# Reshaping a nanobody against a RelE/ParE family toxin

Our target is a RelE/ParE family toxin from a type II toxin-antitoxin system in Gammaproteobacteria. The site is mostly helical, with tryptophans and aliphatic side chains lying among glutamates and arginines.

Here is the target: MATLILHPEAEDDLERIWRLDRWAASRLIALLEEFEGNEGLLDRLSQNFFHREPPGQFDVQYWIEVRDTGRNVFRLKVWDANDQLLPYRVIYAYKPIEDEYHILAIAPREWDYDLEHKLSKRILQAYDEL

And here is our starting binder, a nanobody of 125 residues: QVQLVETGGGLVQTGGSLRLSCKASGRYLFSYDMGWFRQAPGKERDFVAKIDSVDGSTTYADSVKGRFTISRDNASNMVYLLMNNLKPEDTAVYYCAAEFGLLPGGTSPSDFDYWGQGTQVTVSS

Predicted complex (target, then binder):
Amino acid sequence: MATLILHPEAEDDLERIWRLDRWAASRLIALLEEFEGNEGLLDRLSQNFFHREPPGQFDVQYWIEVRDTGRNVFRLKVWDANDQLLPYRVIYAYKPIEDEYHILAIAPREWDYDLEHKLSKRILQAYDEL
Amino acid sequence: QVQLVETGGGLVQTGGSLRLSCKASGRYLFSYDMGWFRQAPGKERDFVAKIDSVDGSTTYADSVKGRFTISRDNASNMVYLLMNNLKPEDTAVYYCAAEFGLLPGGTSPSDFDYWGQGTQVTVSS
């Protein structure tokens, strides 16, 4: 029922991370594959939630400033096997009618959800085209 | 899940050339080291060539070095094996293979997780 869709721009983000920080990218790939194979785990992405069990820690929060504009967008923090927070954030939209999770970006933490940043504009444009 | 389909095999005379193609499909293809193996009748599957997913570095079996070239086009998800100066001992079924590129990979068939169906190359004298 629920599906996970990787937006082409997010796939580009992930490929870039693979080349610069292969271990972080591998952790992200593994987690995304777990979501694809586990509908119960994927369903946790539709609301604020901190997951502490296998396949590893992640934290889901609404992106509040964007949600106030009527967009159903979330941010995901991911920890590695050594309990270190990855320096990337997974940004995704949830489409409740279609039961679809669209990964829109994998952003460096330095972006820090800055609405004036070009990446934020890219994410919102990708959302609006869904 | 990664799927691999080889094309381009055939009959060629000694000294000739062929280019094998491998179309990859699936998710996160950029994260896979890609390689070619070959198997002659009654023999084990032998390493031919590999291209690394991170830096694009290539590794070749000694028997093909200087004659074969592996290359990769990530935009089309294609892997190629250009085979020049072919010899009768190059006759084999050639397989495209993929392995997740997290750790330095080996050149053993057991290191590779995904395989194509193979394409026959026959080099006539």

Every structure and binding change we discuss is computed by a model, not measured. Each step mutates the best design so far, which we call the current lead.

## Step 1

We begin in the binder's CDR1 loop, with R to S at position 27, F to I at position 30 and S to N at position 31. R27 forms a salt bridge with target E36 and hydrogen-bonds to the backbone of target L4. F30 rests against target L14, E15, W18 and I29, and S31 also meets W18.

Against the current lead, the prediction is far weaker binding. The model finds no reliable pose, so we cannot divide the blame, and we keep the starting design.

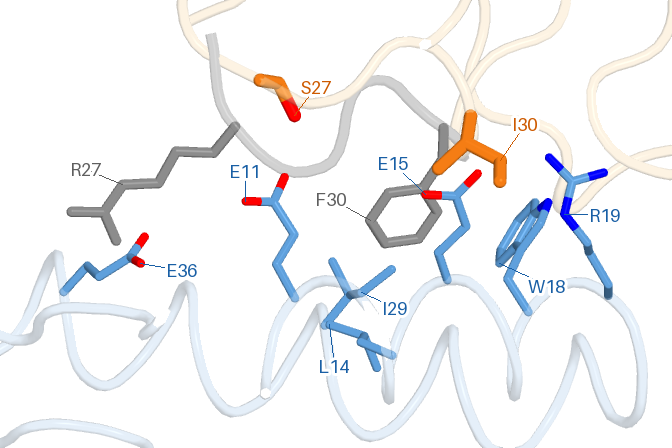
F to I at position 30 and R to S at position 27, overlaid on the earlier pose near target L14, W18 and E36, with old side chains gray, new ones orange and target residues blue. The close-ups each come from a single predicted structure, whose polar contacts are dashed; a bond that most other predictions lack is treated as absent in the text.

## Step 2

Next we pair R to S at position 27 with F to Y at position 30, changing the residues that face target E36 and the patch around target L14.

This entry is a large predicted regression from the current lead, which stays. Its placement is uncertain, though serine cannot supply arginine's salt bridge, and that may contribute.

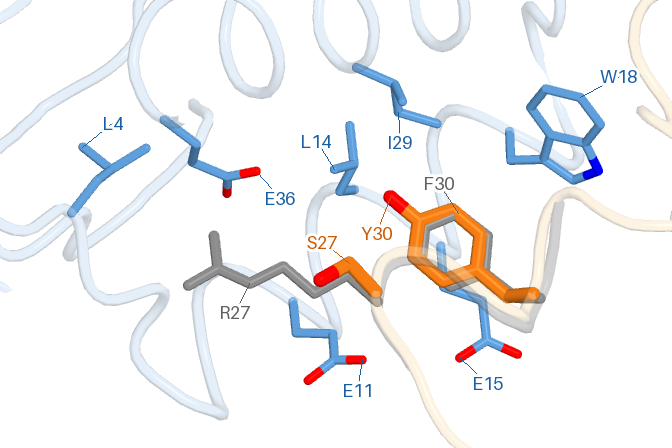
F to Y at position 30 and R to S at position 27, overlaid on the earlier pose near target L4, W18 and E36.

## Step 3

Here we try R to L at position 27, opposite target E36, and L to I at position 103, where CDR3 touches target W23.

When it comes to this pair, predicted binding gets worse, and neither mutation is kept. Without a dependable structure, we cannot separate the lost charge from the altered branching.

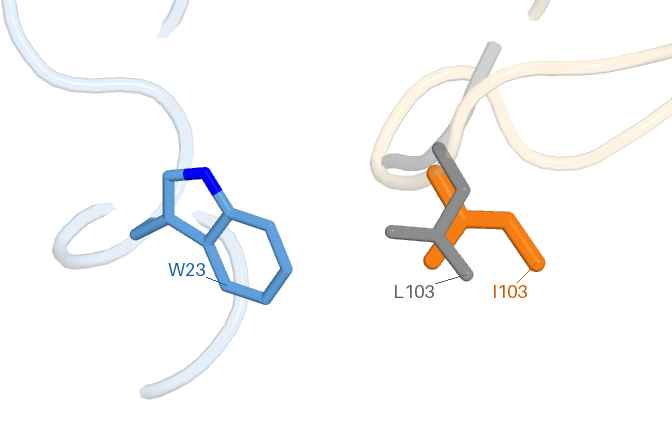
L to I at position 103, overlaid on the earlier pose beside target W23.

## Step 4

Now consider F to R at position 100. The phenylalanine lies against target W18 and S26.

From what the model says, this mutation likely enhances binding. R100 still touches target W18 and adds a salt bridge to target E33, while binder L102 trades target S26 for W18. Arginine probably suits this spot because its long stem can lie along the ring while its tip reaches the acid. We carry R100 forward.

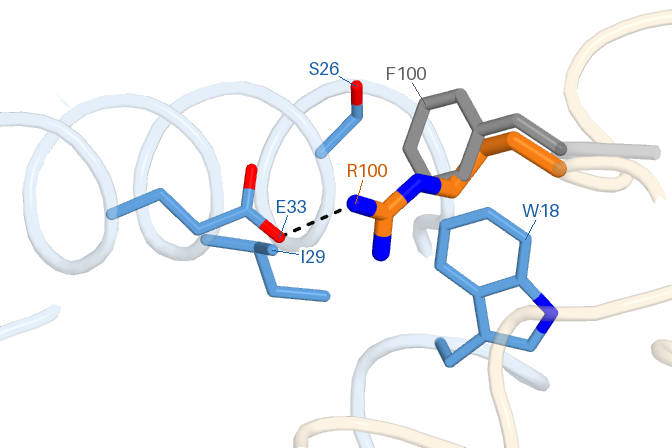
F to R at position 100, with target W18, S26, I29 and E33.

## Step 5

We combine R to S at position 27, F to L at position 30 and V to I at position 54. R27 pairs with target E36, F30 now includes target E11 in its patch, and V54, in CDR2, contacts target W18 and R22.

If we introduce these, what we expect is much looser binding, so the current lead stands. No clear pose emerges, but giving up both a charge and an aromatic ring is a plausible cost.

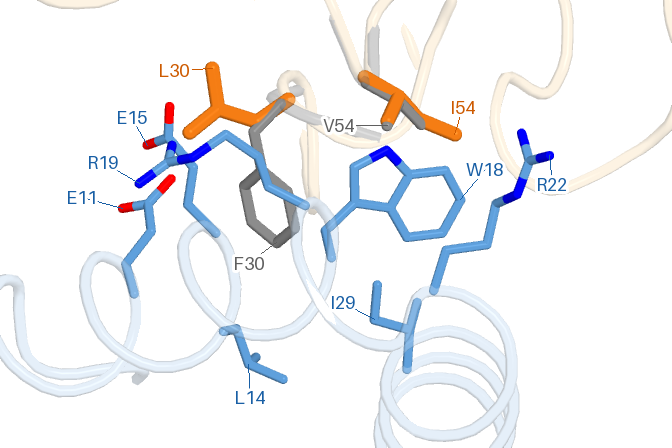
F to L at position 30 and V to I at position 54, overlaid on the earlier pose near target L14, W18 and R22.

## Step 6

Take S to K at position 31, where the serine sits against target W18.

With this lysine, we likely have a poorer binder than the current lead, and we keep serine. K31 touches target W18 and forms a salt bridge with target E33, but binder R100 loses both of those partners. The positive side chains seem to compete, so the new bridge merely displaces an existing one.

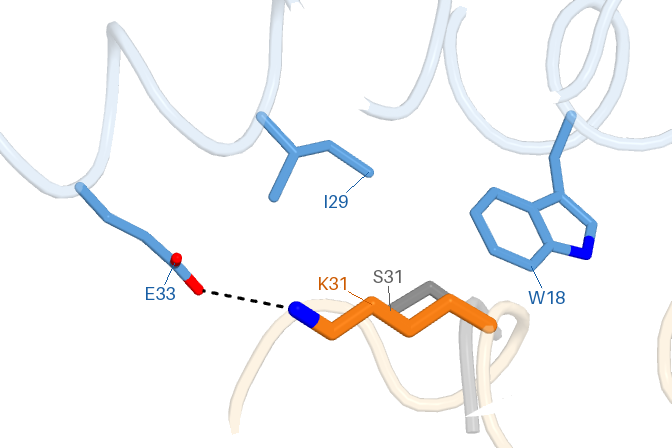
S to K at position 31, with target W18, I29 and E33.

## Step 7

We now make F to Y at position 30 alone. The phenylalanine contacts target E11, L14, E15, W18 and I29.

Tyrosine versus the current lead: weaker, by prediction. Y30 gains a backbone hydrogen bond with target W18 but loses target I29, while binder L102 regains target S26. The added hydroxyl may fit poorly in this greasy patch. F30 stays.

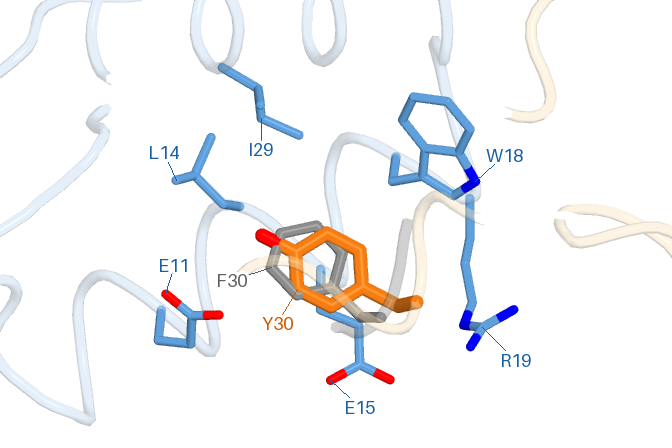
F to Y at position 30, with target E11, L14, E15, W18 and I29.

## Step 8

Next come R to D at position 27, S to L at position 31 and L to R at position 102. R27 faces target E36, and S31 target W18. L102 leans on target W18 and W23 and has a backbone hydrogen bond with target R22.

The model enters this as a large regression, and we drop it. There is no trustworthy pose to explain why, although an aspartate near target E36 could be repelled.

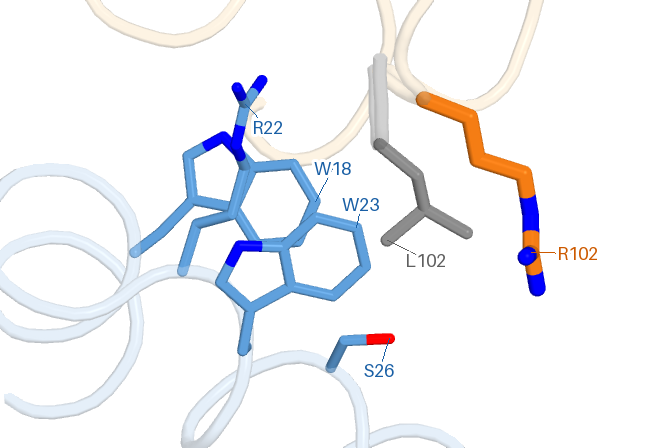
L to R at position 102, overlaid on the earlier pose near target W18, R22, W23 and S26.

## Step 9

We try F to V at position 30, R to L at position 100 and P to A at position 104. F30 covers the patch around target L14, R100 spans target W18 and E33, and P104 has no lasting contact.

As for this combination, modelled binding gets much worse, and the current lead holds. The geometry is unresolved, but I suspect the loss of the ring and the salt bridge.

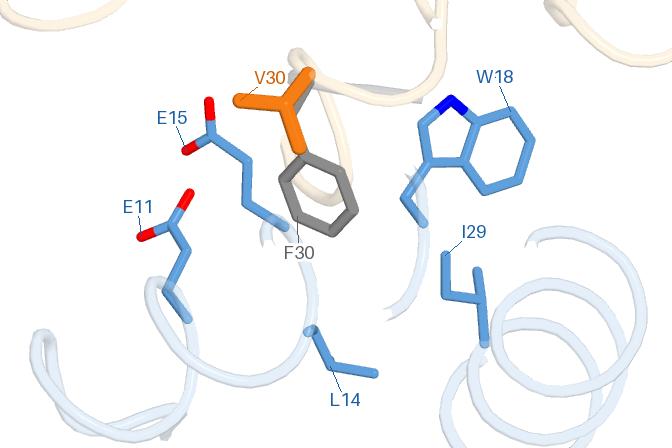
F to V at position 30, overlaid on the earlier pose near target L14, W18 and I29.

## Step 10

Within CDR3, we make L to Y at position 103, G to R at position 106 and D to E at position 113. Of the old residues, only L103 consistently touches the target, at W23.

By the model's account, this set likely improves binding, and it all joins the current lead. Y103 remains against target W23, while R106 and E113 find no regular partner. An aromatic ring may suit that tryptophan better, but nothing isolates the tyrosine's share.

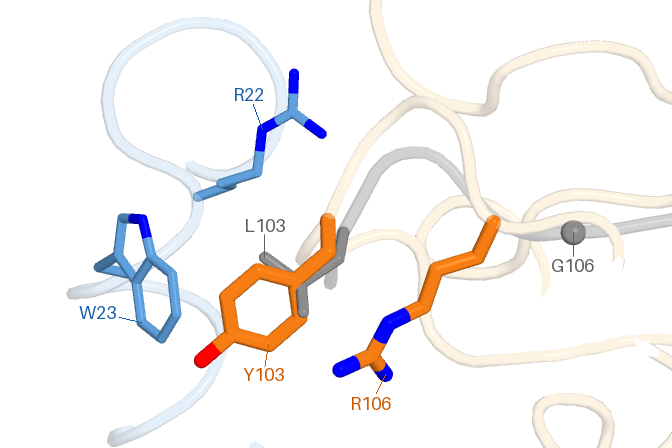
L to Y at position 103 and G to R at position 106, with target R22 and W23.

## Step 11

Now we test F to V at position 30 by itself. In the current lead, that ring meets target L14, E15, W18 and I29.

If we introduce valine, what we see predicted is looser binding. V30 retains only target E15, presumably because it is too short to reach the hydrophobic residues. We keep F30.

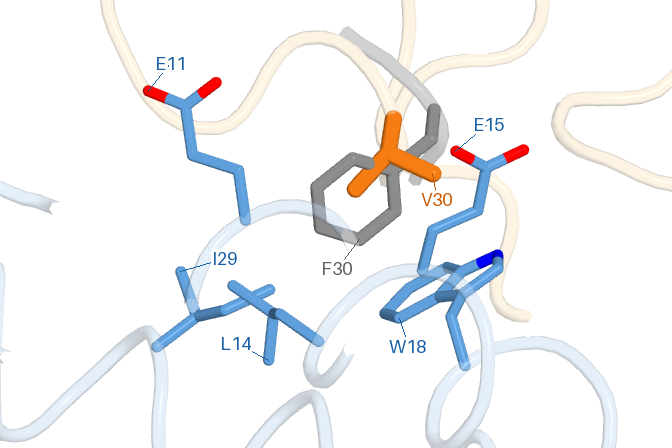
F to V at position 30, with target L14, E15, W18 and I29.

## Step 12

We combine F to L at position 30, S to D at position 31 and V to T at position 54. Each old residue touches target W18. V54 also contacts target R19 and R22, with a backbone hydrogen bond to R19.

These mutations likely make a far poorer binder than the current lead, so we leave them behind. The model cannot place this variant reliably; perhaps the surface offered to target W18 becomes too polar.

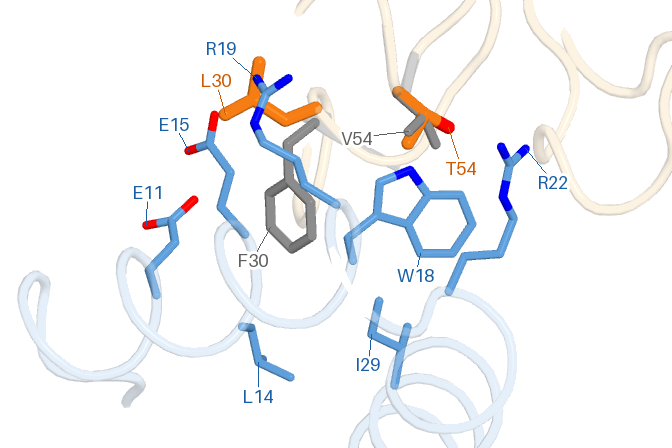
F to L at position 30 and V to T at position 54, overlaid on the earlier pose near target W18, R19 and R22.

## Step 13

Consider M to F at position 34 and D to L at position 52. M34 has no persistent target contact, and D52 only grazes target R22.

This pair versus the current lead: predicted stronger, and we adopt both. Neither new residue holds a target contact, and the backbone hydrogen bond with target R22 passes from binder G101 to L102. The contacts do not explain the gain, though the loops may settle differently.

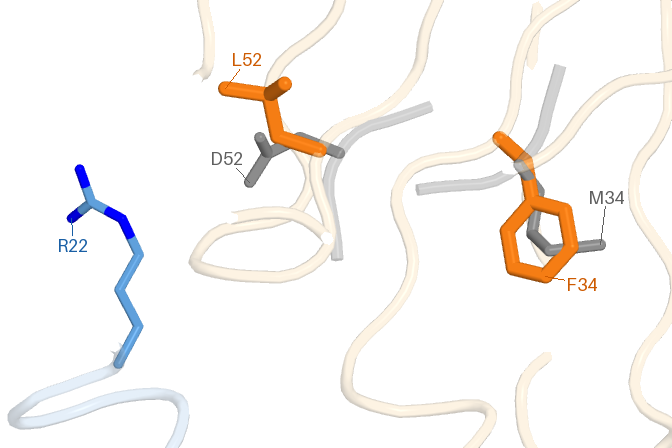
D to L at position 52 and M to F at position 34, with target R22.

## Step 14

Next are R to Q at position 27 and S to R at position 53. R27 has its salt bridge with target E36, and S53 nestles against target W18 and hydrogen-bonds to it.

This entry is a computed regression from the current lead, which we retain. Q27 only brushes target L6 and E36. R53 forms a salt bridge with target E15 but sits near the positive target R19, and binder V54 loses its packing against target W18 and R22. The new bridge probably cannot repay those costs.

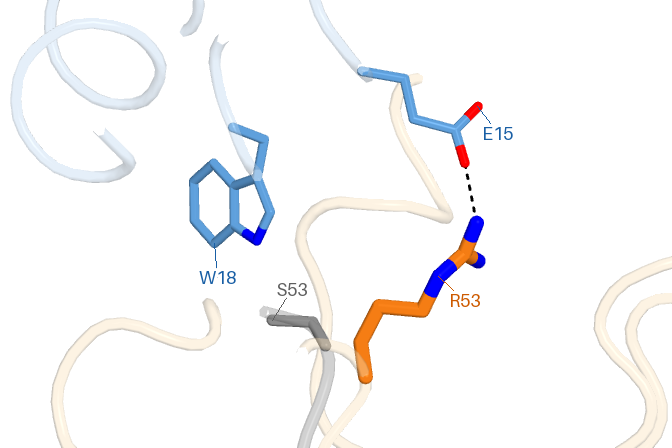
S to R at position 53, with target E15 and W18.

## Step 15

We turn to Y to P at position 28. The tyrosine lies across target L6, L14, I29 and E33 and hydrogen-bonds to target E36.

When it comes to proline, predicted binding gets much worse, so Y28 stays. P28 touches only target I29. Binder S53 and V54 also lose packing against target W18, and V54 against target R22, suggesting that the disturbance spreads to CDR2.

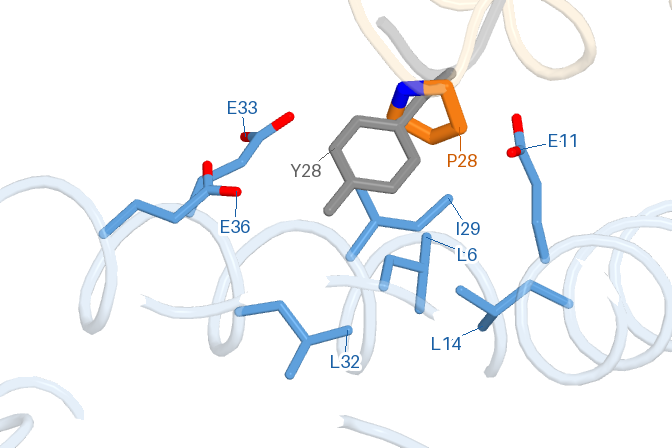
Y to P at position 28, with target L6, L14, I29, E33 and E36.

## Step 16

Now we try Y to R at position 28 with L to V at position 102. Y28 reaches target L6 and L14 among its other partners, and L102 spans target W18, R22, W23 and S26.

From what the model says, the pair likely diminishes binding greatly, and we discard it. R28 forms salt bridges with target E11, E33 and E36 but leaves L6 and L14. V102 keeps its backbone hydrogen bond yet packs against target W23 alone, and binder V54 loses target W18. Added charge pairs apparently cannot replace that much hydrophobic contact.

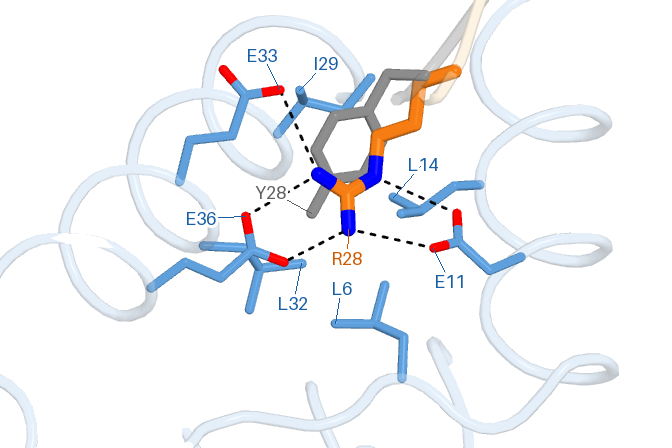
Y to R at position 28, with target L6, E11, L14, E33 and E36.

## Step 17

Take Y to T at position 28 with F to L at position 30. Both rings contact target L14 and I29.

If we make these mutations, we expect far looser binding, and the current lead remains. No convincing pose appears, but smaller side chains may leave that shared patch poorly covered.

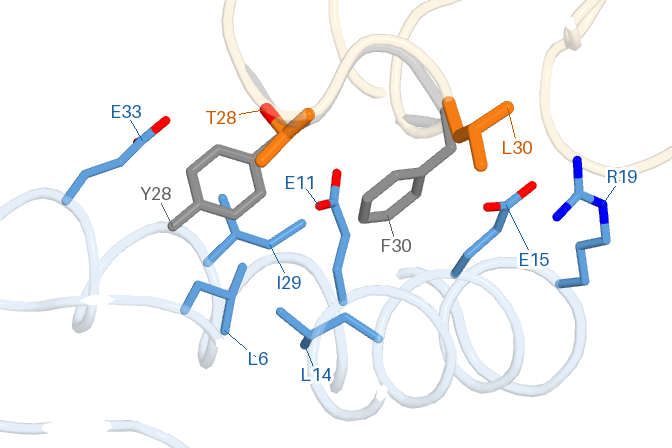
F to L at position 30 and Y to T at position 28, overlaid on the earlier pose near target L6, L14 and I29.

## Step 18

We make R to F at position 100, L to I at position 102 and D to A at position 111. R100 meets target W18 and E33, L102 covers target W18, R22, W23 and S26, and D111 has no stable contact.

The result is likely a poorer binder than the current lead, and we set it aside. F100 touches target W18 and S26 without the salt bridge, and I102 loses those same residues. A111 has no regular partner, while binder Y28 picks up target L32. Losing the bridge probably matters, as step 4 suggests, but isoleucine may contribute too.

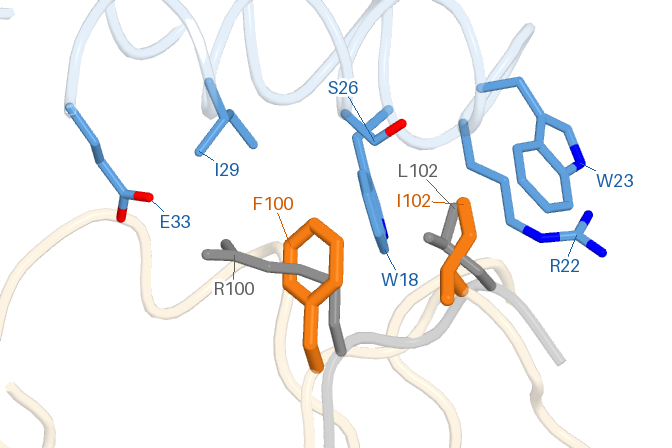
L to I at position 102 and R to F at position 100, with target W18, R22, W23, S26 and E33.

## What this target wants

The best design is the one from step 13, predicted to bind far better than the start. It carries F34, L52, R100, Y103, R106 and E113.

Here is its sequence: QVQLVETGGGLVQTGGSLRLSCKASGRYLFSYDFGWFRQAPGKERDFVAKILSVDGSTTYADSVKGRFTISRDNASNMVYLLMNNLKPEDTAVYYCAAERGLYPGRTSPSDFEYWGQGTQVTVSS

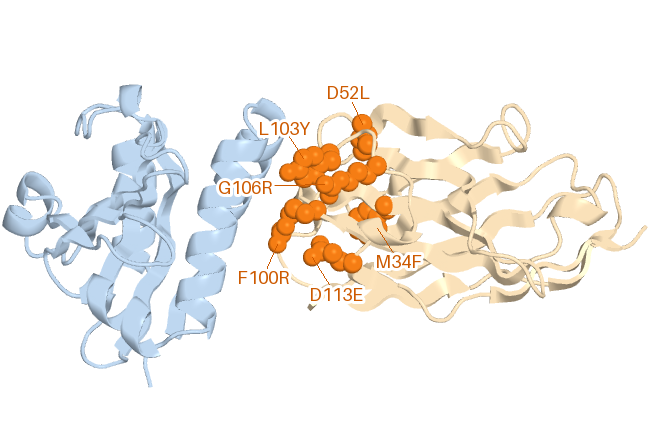
The whole final complex, with the target pale blue, the binder pale orange and side chains that differ from the start as orange spheres.

The predictions favor aromatic rings over target L14 and I29, specifically tyrosine at binder position 28 and phenylalanine at 30. They favor arginine at 100, pairing with target E33, and apparently at 27, pairing with target E36, although R27 is never mutated alone.

Around target W18, R22 and W23, the favored binder has small serines at 31 and 53, hydrophobic V54 and L102, and aromatic Y103. Apart from S31, that evidence comes from combined mutations, as does the support for F34, L52, R106 and E113.

What the predictions discourage is shrinking the CDR1 rings, adding a hydroxyl at binder position 30, or putting a lysine at 31 to rival R100. Above all, they favor a new salt bridge only where the surrounding hydrophobic packing survives.